A leucine flanked by a glutamate and an arginine sits on a strand of our target, a bacterial Ig-like domain-containing protein. Our 63-residue minibinder starts with its second strand paired against that leucine and its third helix packed alongside.

Target sequence: MSTGEGSRDIRLTVDPESPSAGDPVVLVLTNHSNGPVGYNLCTSELERRADGAWRPVPSDRMCTMELRMLEPGAEARFDLALDPGMASGEYRYSTRIEVAGEASTVVSDAFNVG

Starting binder: NPNEPVYVIKLPSGEKVIFAEEEEARQFLKENGYSEKEIDKEIKEEYYEYSPKIKEFLKSLLQ

Predicted starting complex, target first:
Amino acid sequence: MSTGEGSRDIRLTVDPESPSAGDPVVLVLTNHSNGPVGYNLCTSELERRADGAWRPVPSDRMCTMELRMLEPGAEARFDLALDPGMASGEYRYSTRIEVAGEASTVVSDAFNVG
Amino acid sequence: NPNEPVYVIKLPSGEKVIFAEEEEARQFLKENGYSEKEIDKEIKEEYYEYSPKIKEFLKSLLQ
């Protein structure tokens, strides 16, 4: 889990910030750093806060496994929909990124559903 | 010094997409309506100094 996300200028956000179950959402990855960022937003993971931890929410979404490159100053967007049957709770998205050969994880701000 | 390629497709937008294995790149193009002849033409083998780390990253996405 990334601890320096805000100050390191690579940010994952969810639009709208307070979606309801079943809503369309857009994941937005923004690169305010000075180097290219490798990513694949389709593979992003929804997590739910439970028992003091973030737990992955299973998904059957099918993704191609390409590396895409996000140039400095650019943003990438990915459309998806929240499960209309999802449980009430606190959620976030996480996505894996690659910077100069090193993998890390970027997480969104948490949001509440229900 | 790794000699393993990655498989690169340049999309019509100019964006490059990179795959660890040729089969993955071929499947991507098939799903986007490319013919076998076009697929053979569009996939390029690239040998980057960081190819092993790119492959490792892409494998981590399957977890």

All structures and outcomes here are model predictions, and none comes from an experiment. Each trial places mutations in the binder and is compared with the template, the best design so far.

Problem: Trial 1 makes K16Y+L61Y. Strand residue K16 grazes the target's L67 and R68, while L61, in the third helix, rests on its T43 and R96. What do tyrosines do here?

Solution: The pair is expected to reduce affinity. Y16 makes a backbone hydrogen bond with target M69, and Y61 contacts N40, T43 and M65 but leaves R96. That departure may cost more than the new contacts repay.

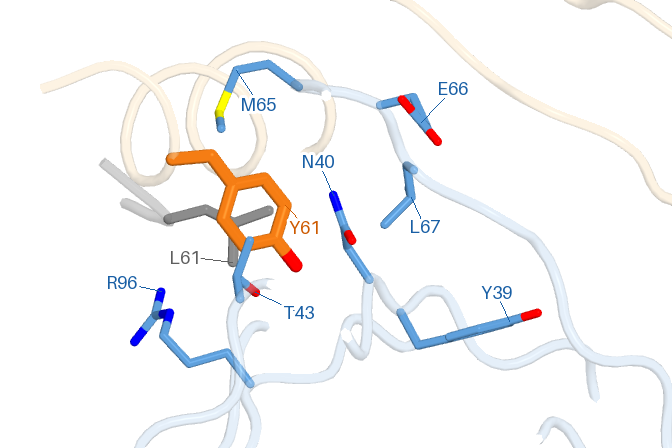
L61Y near target T43, M65 and R96, with the old side chain gray, the new one orange and target residues blue. Each close-up shows one of several predicted models, with close polar atoms joined by dashes; a bond that most other predictions lack is treated as absent in the text.

Problem: Trial 2 makes E31K in the first helix, where the glutamate only brushes target T64. Does reversing its charge matter?

Solution: This is a better predicted binder, and it becomes the template. K31 still only brushes T64, though binder F28 now reaches target E66. Positive charge may suit this acidic target, but the mutated residue's contacts offer no explanation.

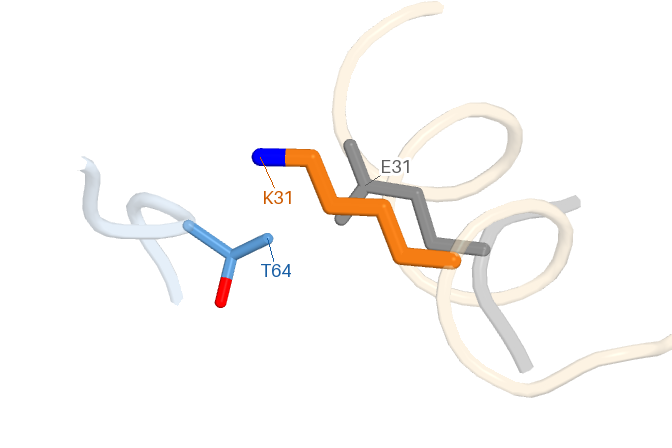
E31K beside target T64.

Problem: Trial 3 makes L11Q+E24A. L11, on the first strand, lightly touches target R68, and E24, in the first helix, lightly touches target M65. How does the pair fare?

Solution: It is predicted to be very damaging. Q11 hydrogen bonds to R68, but A24 has no steady contact, and binder V17 and F28 lose their packing on R68 and E66, respectively. A new hydrogen bond need not improve the whole interface.

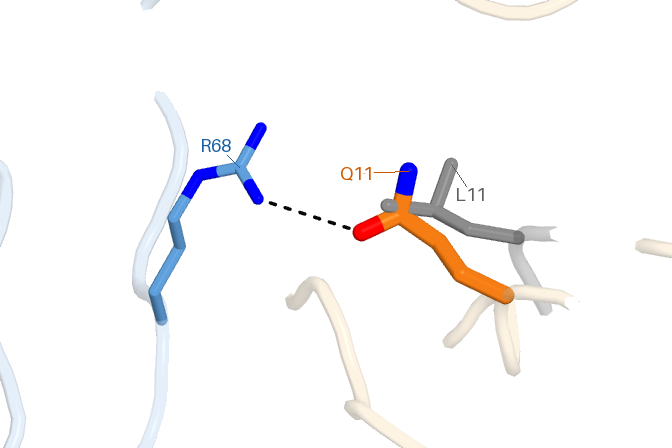
L11Q beside target R68.

Problem: Trial 4 makes E38M+S60Q. E38, in the second helix, has no steady target contact, and S60, in the third, skims target R96. What follows?

Solution: Predicted affinity falls sharply. M38 makes no steady contact either. Q60 hydrogen bonds to R96, while binder L61 loses its packing there, so the glutamine may compete with its neighbor. An effect of M38 on the fold is also possible.

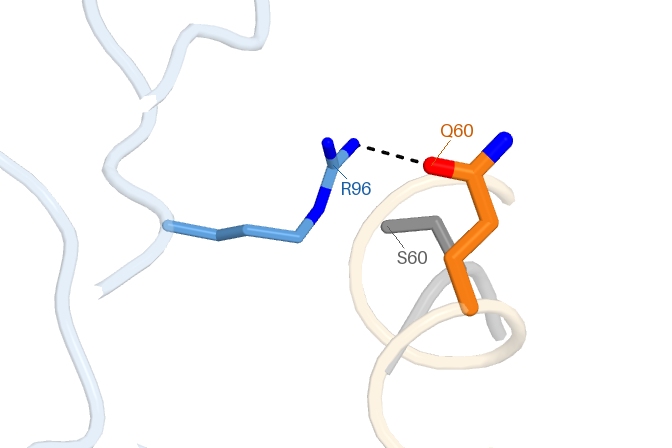
S60Q beside target R96.

Problem: Trial 5 makes V17L+L58V. Strand residue V17 lies on the target's E66 and R68, and helix residue L58 on its E66 and L67. Can one grow while the other shrinks?

Solution: The result is a poorer predicted binder. L17 keeps the same partners, but V58 trades E66 and L67 for M65. Valine may be too short to reach L67, although either mutation could be responsible.

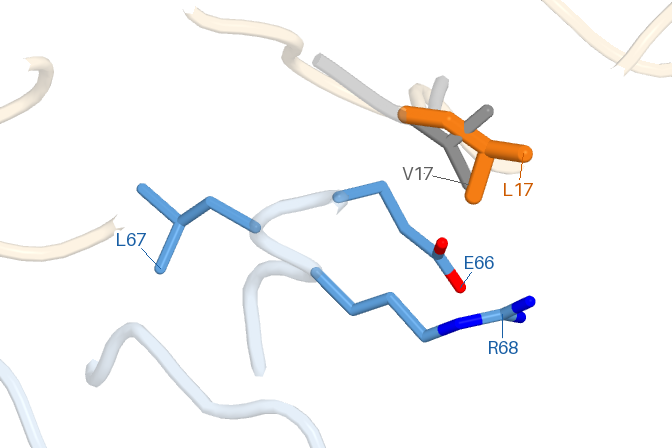
V17L with target E66, L67 and R68.

Problem: Trial 6 makes F19L+F57Y. F19, on the second strand, covers target M65 and E66. F57, in the third helix, nestles among target L67, R96, I97, E98 and A103. How do related side chains perform?

Solution: They are expected to reduce affinity greatly, and no reliable bound arrangement emerges. Leucine gives up a flat ring and tyrosine adds a hydroxyl that may be hard to bury, but there are no trustworthy contacts to test either idea.

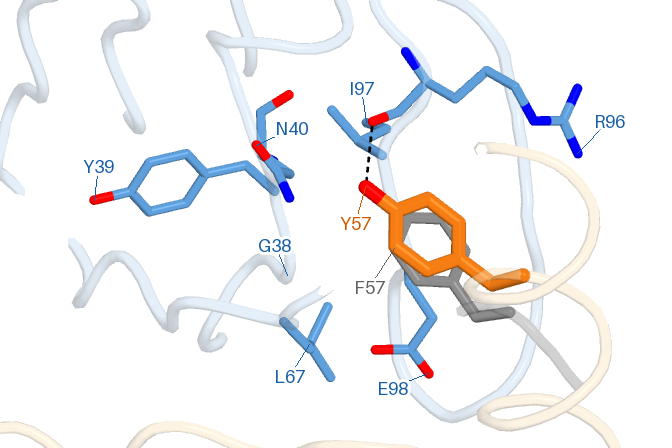
F57Y among target residues including L67, R96, I97 and E98.

Problem: Trial 7 makes V17E+S60Q. V17 sits against the target's E66 and R68, and S60 at the fringe of its R96. What happens with longer, polar side chains?

Solution: The design is a much poorer predicted binder. E17 forms a salt bridge with R68, and Q60 hydrogen bonds to R96. However, E17 also lies close to the negative E66, and repulsion may outweigh those gains.

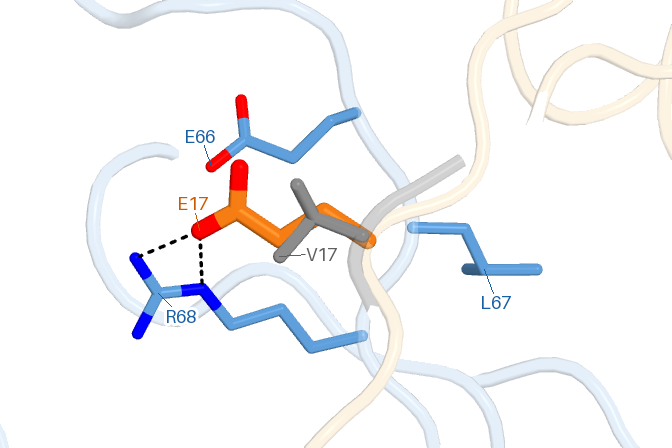
V17E with target E66, L67 and R68.

Problem: Trial 8 makes F57M alone. Can methionine stand in for the ring that meets target L67, R96, I97, E98 and A103?

Solution: The swap is predicted to be severely damaging. M57 keeps most of those partners but loses A103, and binder I54 comes away from L67. A flexible chain probably fills this space less well than a broad, rigid ring.

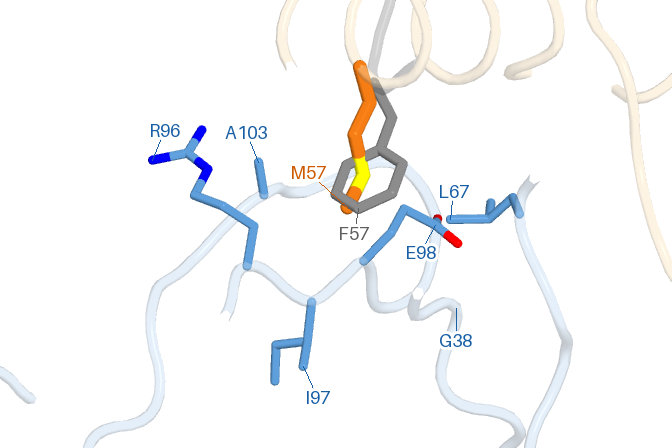
F57M among target L67, R96, I97, E98 and A103.

Problem: Trial 9 makes L11T+I54F. L11 is just within reach of target R68, and I54, in the third helix, leans on target L67. What is the effect?

Solution: Expected affinity drops steeply, and the binder cannot be placed with confidence. A ring at position 54 might crowd the area around L67, but that is a guess, and T11 may contribute.

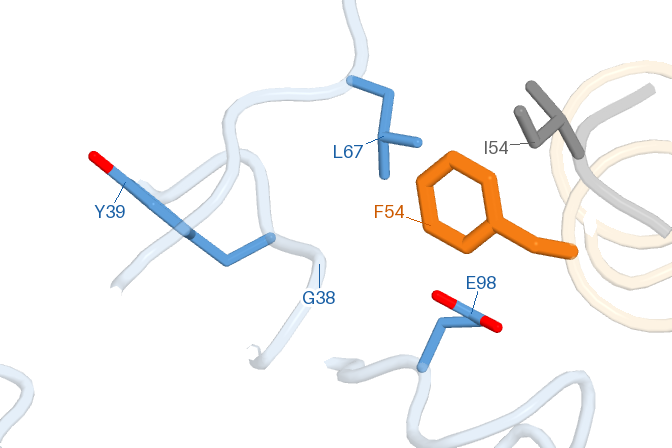
I54F near target L67 and E98, with the variant laid onto the earlier design's pose.

Problem: Trial 10 makes F19A+S60Q. F19 lies across the target's M65 and E66, and S60 grazes its R96. How does this combination do?

Solution: It is a far poorer predicted binder. A19 hardly reaches M65, and Q60 hardly reaches R96. Lost ring packing is a plausible cause, yet S60Q has accompanied a large predicted loss in every pairing, so neither mutation can be singled out.

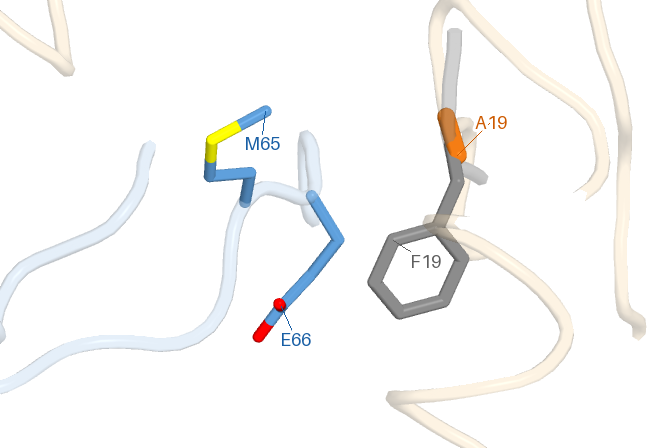
F19A with target M65 and E66.

Problem: Trial 11 makes L11D+Y48I. L11 has only a glancing contact with target R68, and loop residue Y48 has no steady partner on the target. What changes?

Solution: The pair is expected to enhance affinity, and both mutations enter the template. D11 forms a salt bridge with R68, offering a full charge that glutamine and threonine lack. I48 makes no steady contact, but nearby binder Y50 now settles on target A100 and G101. Either change could supply the gain.

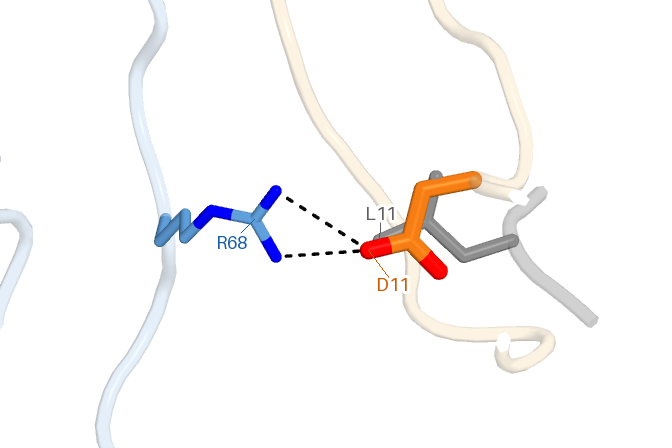
L11D beside target R68.

Problem: Trial 12 makes K53Q+K59D in the third helix. In the current template, K53 rests on target G101 and forms a salt bridge with E102, while K59 skims target M65. What does replacing both lysines do?

Solution: A large loss of affinity is predicted. Q53 keeps G101 but loses the salt bridge, D59 has no steady contact, and binder Y50 leaves A100 and G101. The added negative charge may also be unwelcome against an acidic target.

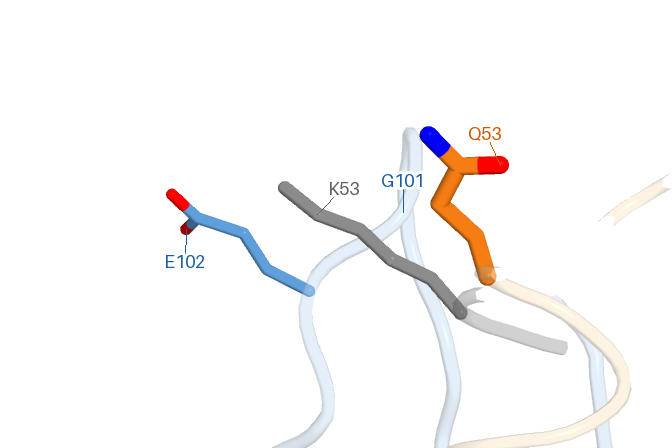
K53Q with target G101 and E102.

Problem: Trial 13 makes L62F near the end of the third helix, where the leucine touches target M65. What does a ring do there?

Solution: It is predicted to be tolerated, with little change, and the template stays. F62 spreads over target T43, C63, T64 and M65. There appears to be room, but wider contact alone brings no clear benefit.

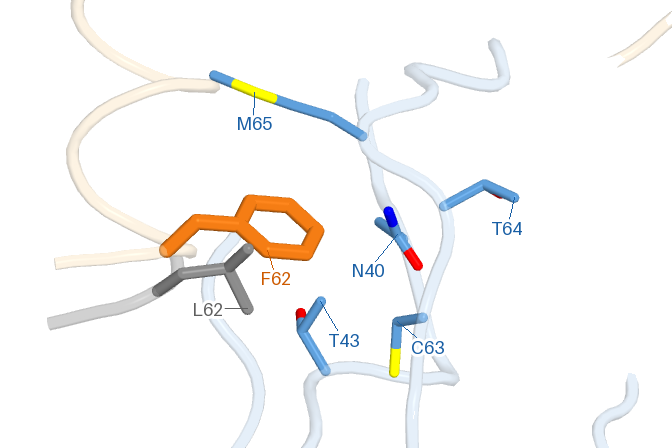
L62F with target T43, C63, T64 and M65.

Problem: Trial 14 makes F19H+K53R. F19 packs against the target's M65 and E66, and K53 meets its G101 and E102. Is keeping a ring and a positive charge enough?

Solution: The pair is predicted to be highly damaging, with no dependable pose. Histidine is more polar than phenylalanine and may suit M65 poorly, while arginine is bulkier than lysine. Their separate effects remain unknown.

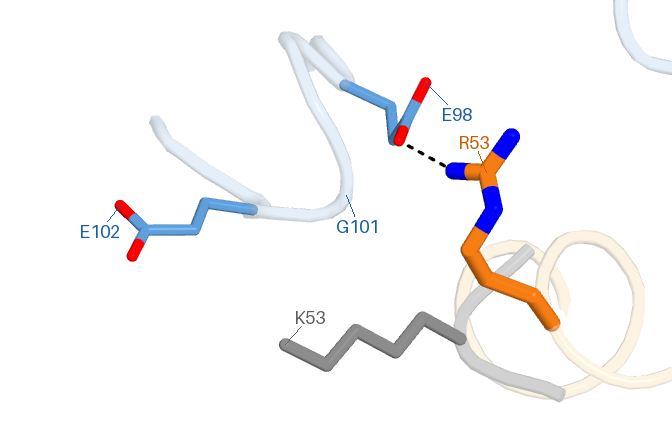
K53R near target E98, G101 and E102.

Problem: Trial 15 makes L58I+L62F. L58 now contacts target M65, E66 and L67, and L62 contacts M65. How do they fare together?

Solution: The combination is predicted to be advantageous and becomes the template. I58 holds M65 and L67, F62 again spans T43, C63, T64 and M65, and binder I54 shifts from L67 to E98. Since L62F alone was neutral, L58I seems to make the difference, perhaps in concert with the ring. Isoleucine branches like valine but is long enough to keep L67.

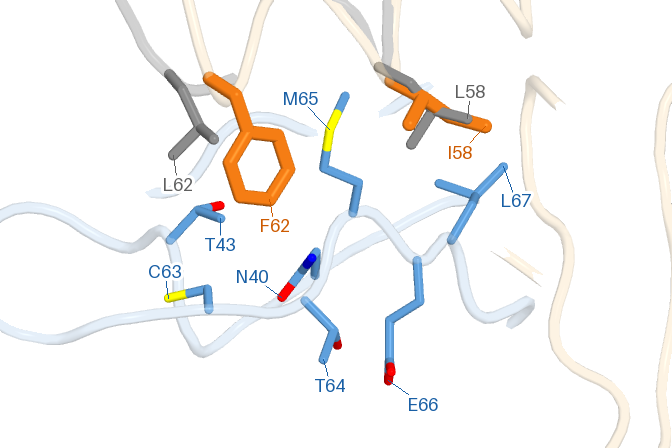
L58I and L62F with target T43, C63, T64, M65 and L67.

Problem: Trial 16 makes Y50R+K53P. Loop residue Y50 lies on the target's A100 and G101, and K53 meets its G101 and E102. What comes of moving the positive charge and adding a proline?

Solution: The mutations are expected to reduce affinity. R50 keeps the tyrosine's partners and adds a salt bridge with target E98, but P53 has no steady contact. The new bridge may not make up for the old one, and proline could disturb the helix.

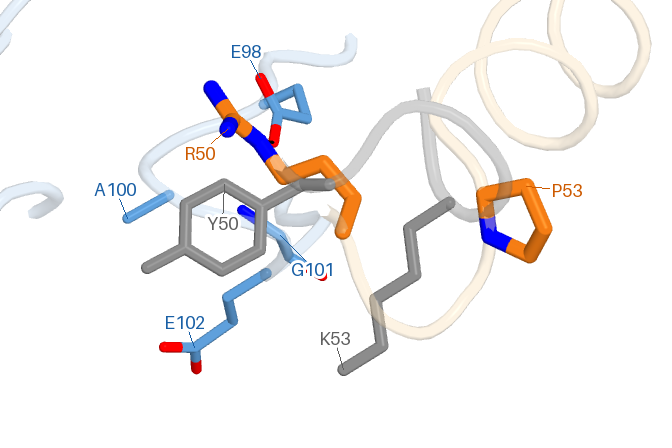
Y50R and K53P with target E98, A100, G101 and E102.

Problem: Trial 17 makes K16F+Y50F. K16 brushes target R68, and Y50 covers target A100 and G101. What do phenylalanines do here?

Solution: Predicted affinity is essentially unchanged, so the template stands. F16 has no steady contact, and F50 packs as the tyrosine did, suggesting that the hydroxyl is dispensable.

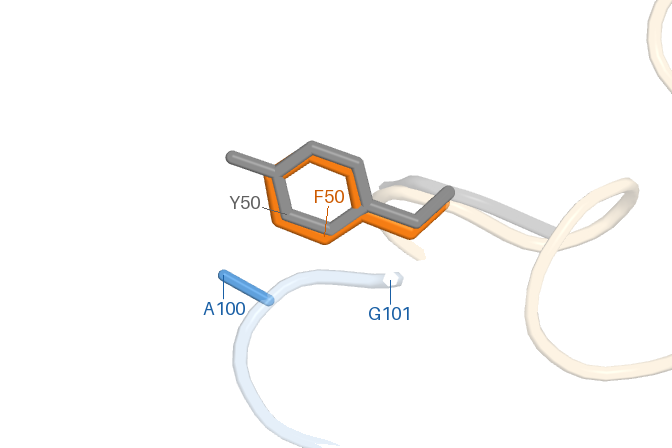
Y50F with target A100 and G101.

Problem: Trial 18 makes K31E, restoring the starting residue where the lysine now has no steady target contact. Does the reversal matter?

Solution: It is predicted to be tolerated, with no real change, and the template keeps K31. E31 only grazes target T64. The earlier gain may have depended on the surrounding sequence, or on variability in the prediction.

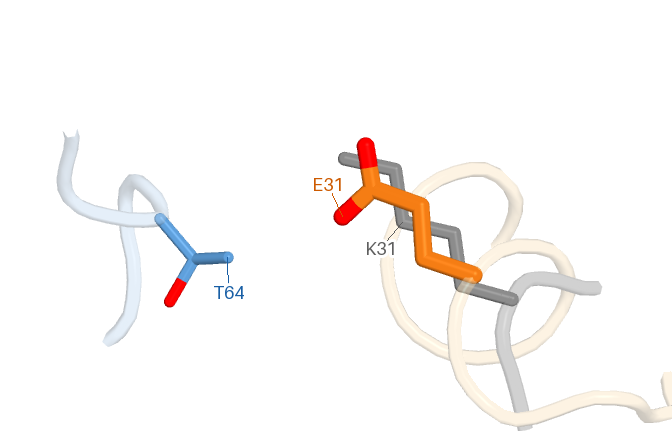
K31E beside target T64.

The best design comes from trial 15 and carries L11D+E31K+Y48I+L58I+L62F. It is a far better predicted binder than the start, with a confidently modelled interface.

Final binder: NPNEPVYVIKDPSGEKVIFAEEEEARQFLKKNGYSEKEIDKEIKEEYIEYSPKIKEFIKSLFQ

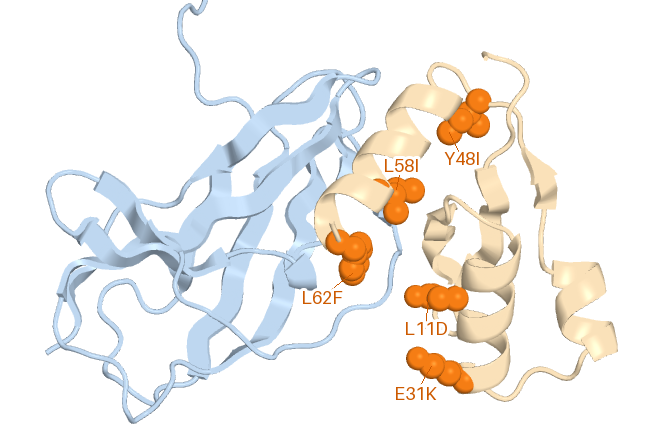
The final complex, with the target pale blue, the binder pale orange and side chains that differ from the start as orange spheres.

The predictions favor a binder that pairs its backbone with target L67 through I18 and surrounds that region with nonpolar side chains. Phenylalanine at binder position 57, between target L67, R96 and A103, has the most direct support. The best design also keeps F19 over target M65 and E66, V17 on E66, I54 on E98 and L61 on R96, and combines I58 with F62 around M65.

At the edges, the predictions favor complementary charges: binder D11 and E15 for target R68, and binder K53 for target E102. Either tyrosine or phenylalanine suits binder position 50, over target A100 and G101.

They argue against methionine at binder position 57. More tentatively, since these mutations came in pairs, they disfavor replacing F19 or K53, an acid at 17 beside target E66, a ring at 54, valine at 58, glutamine at 60 and tyrosine at 61.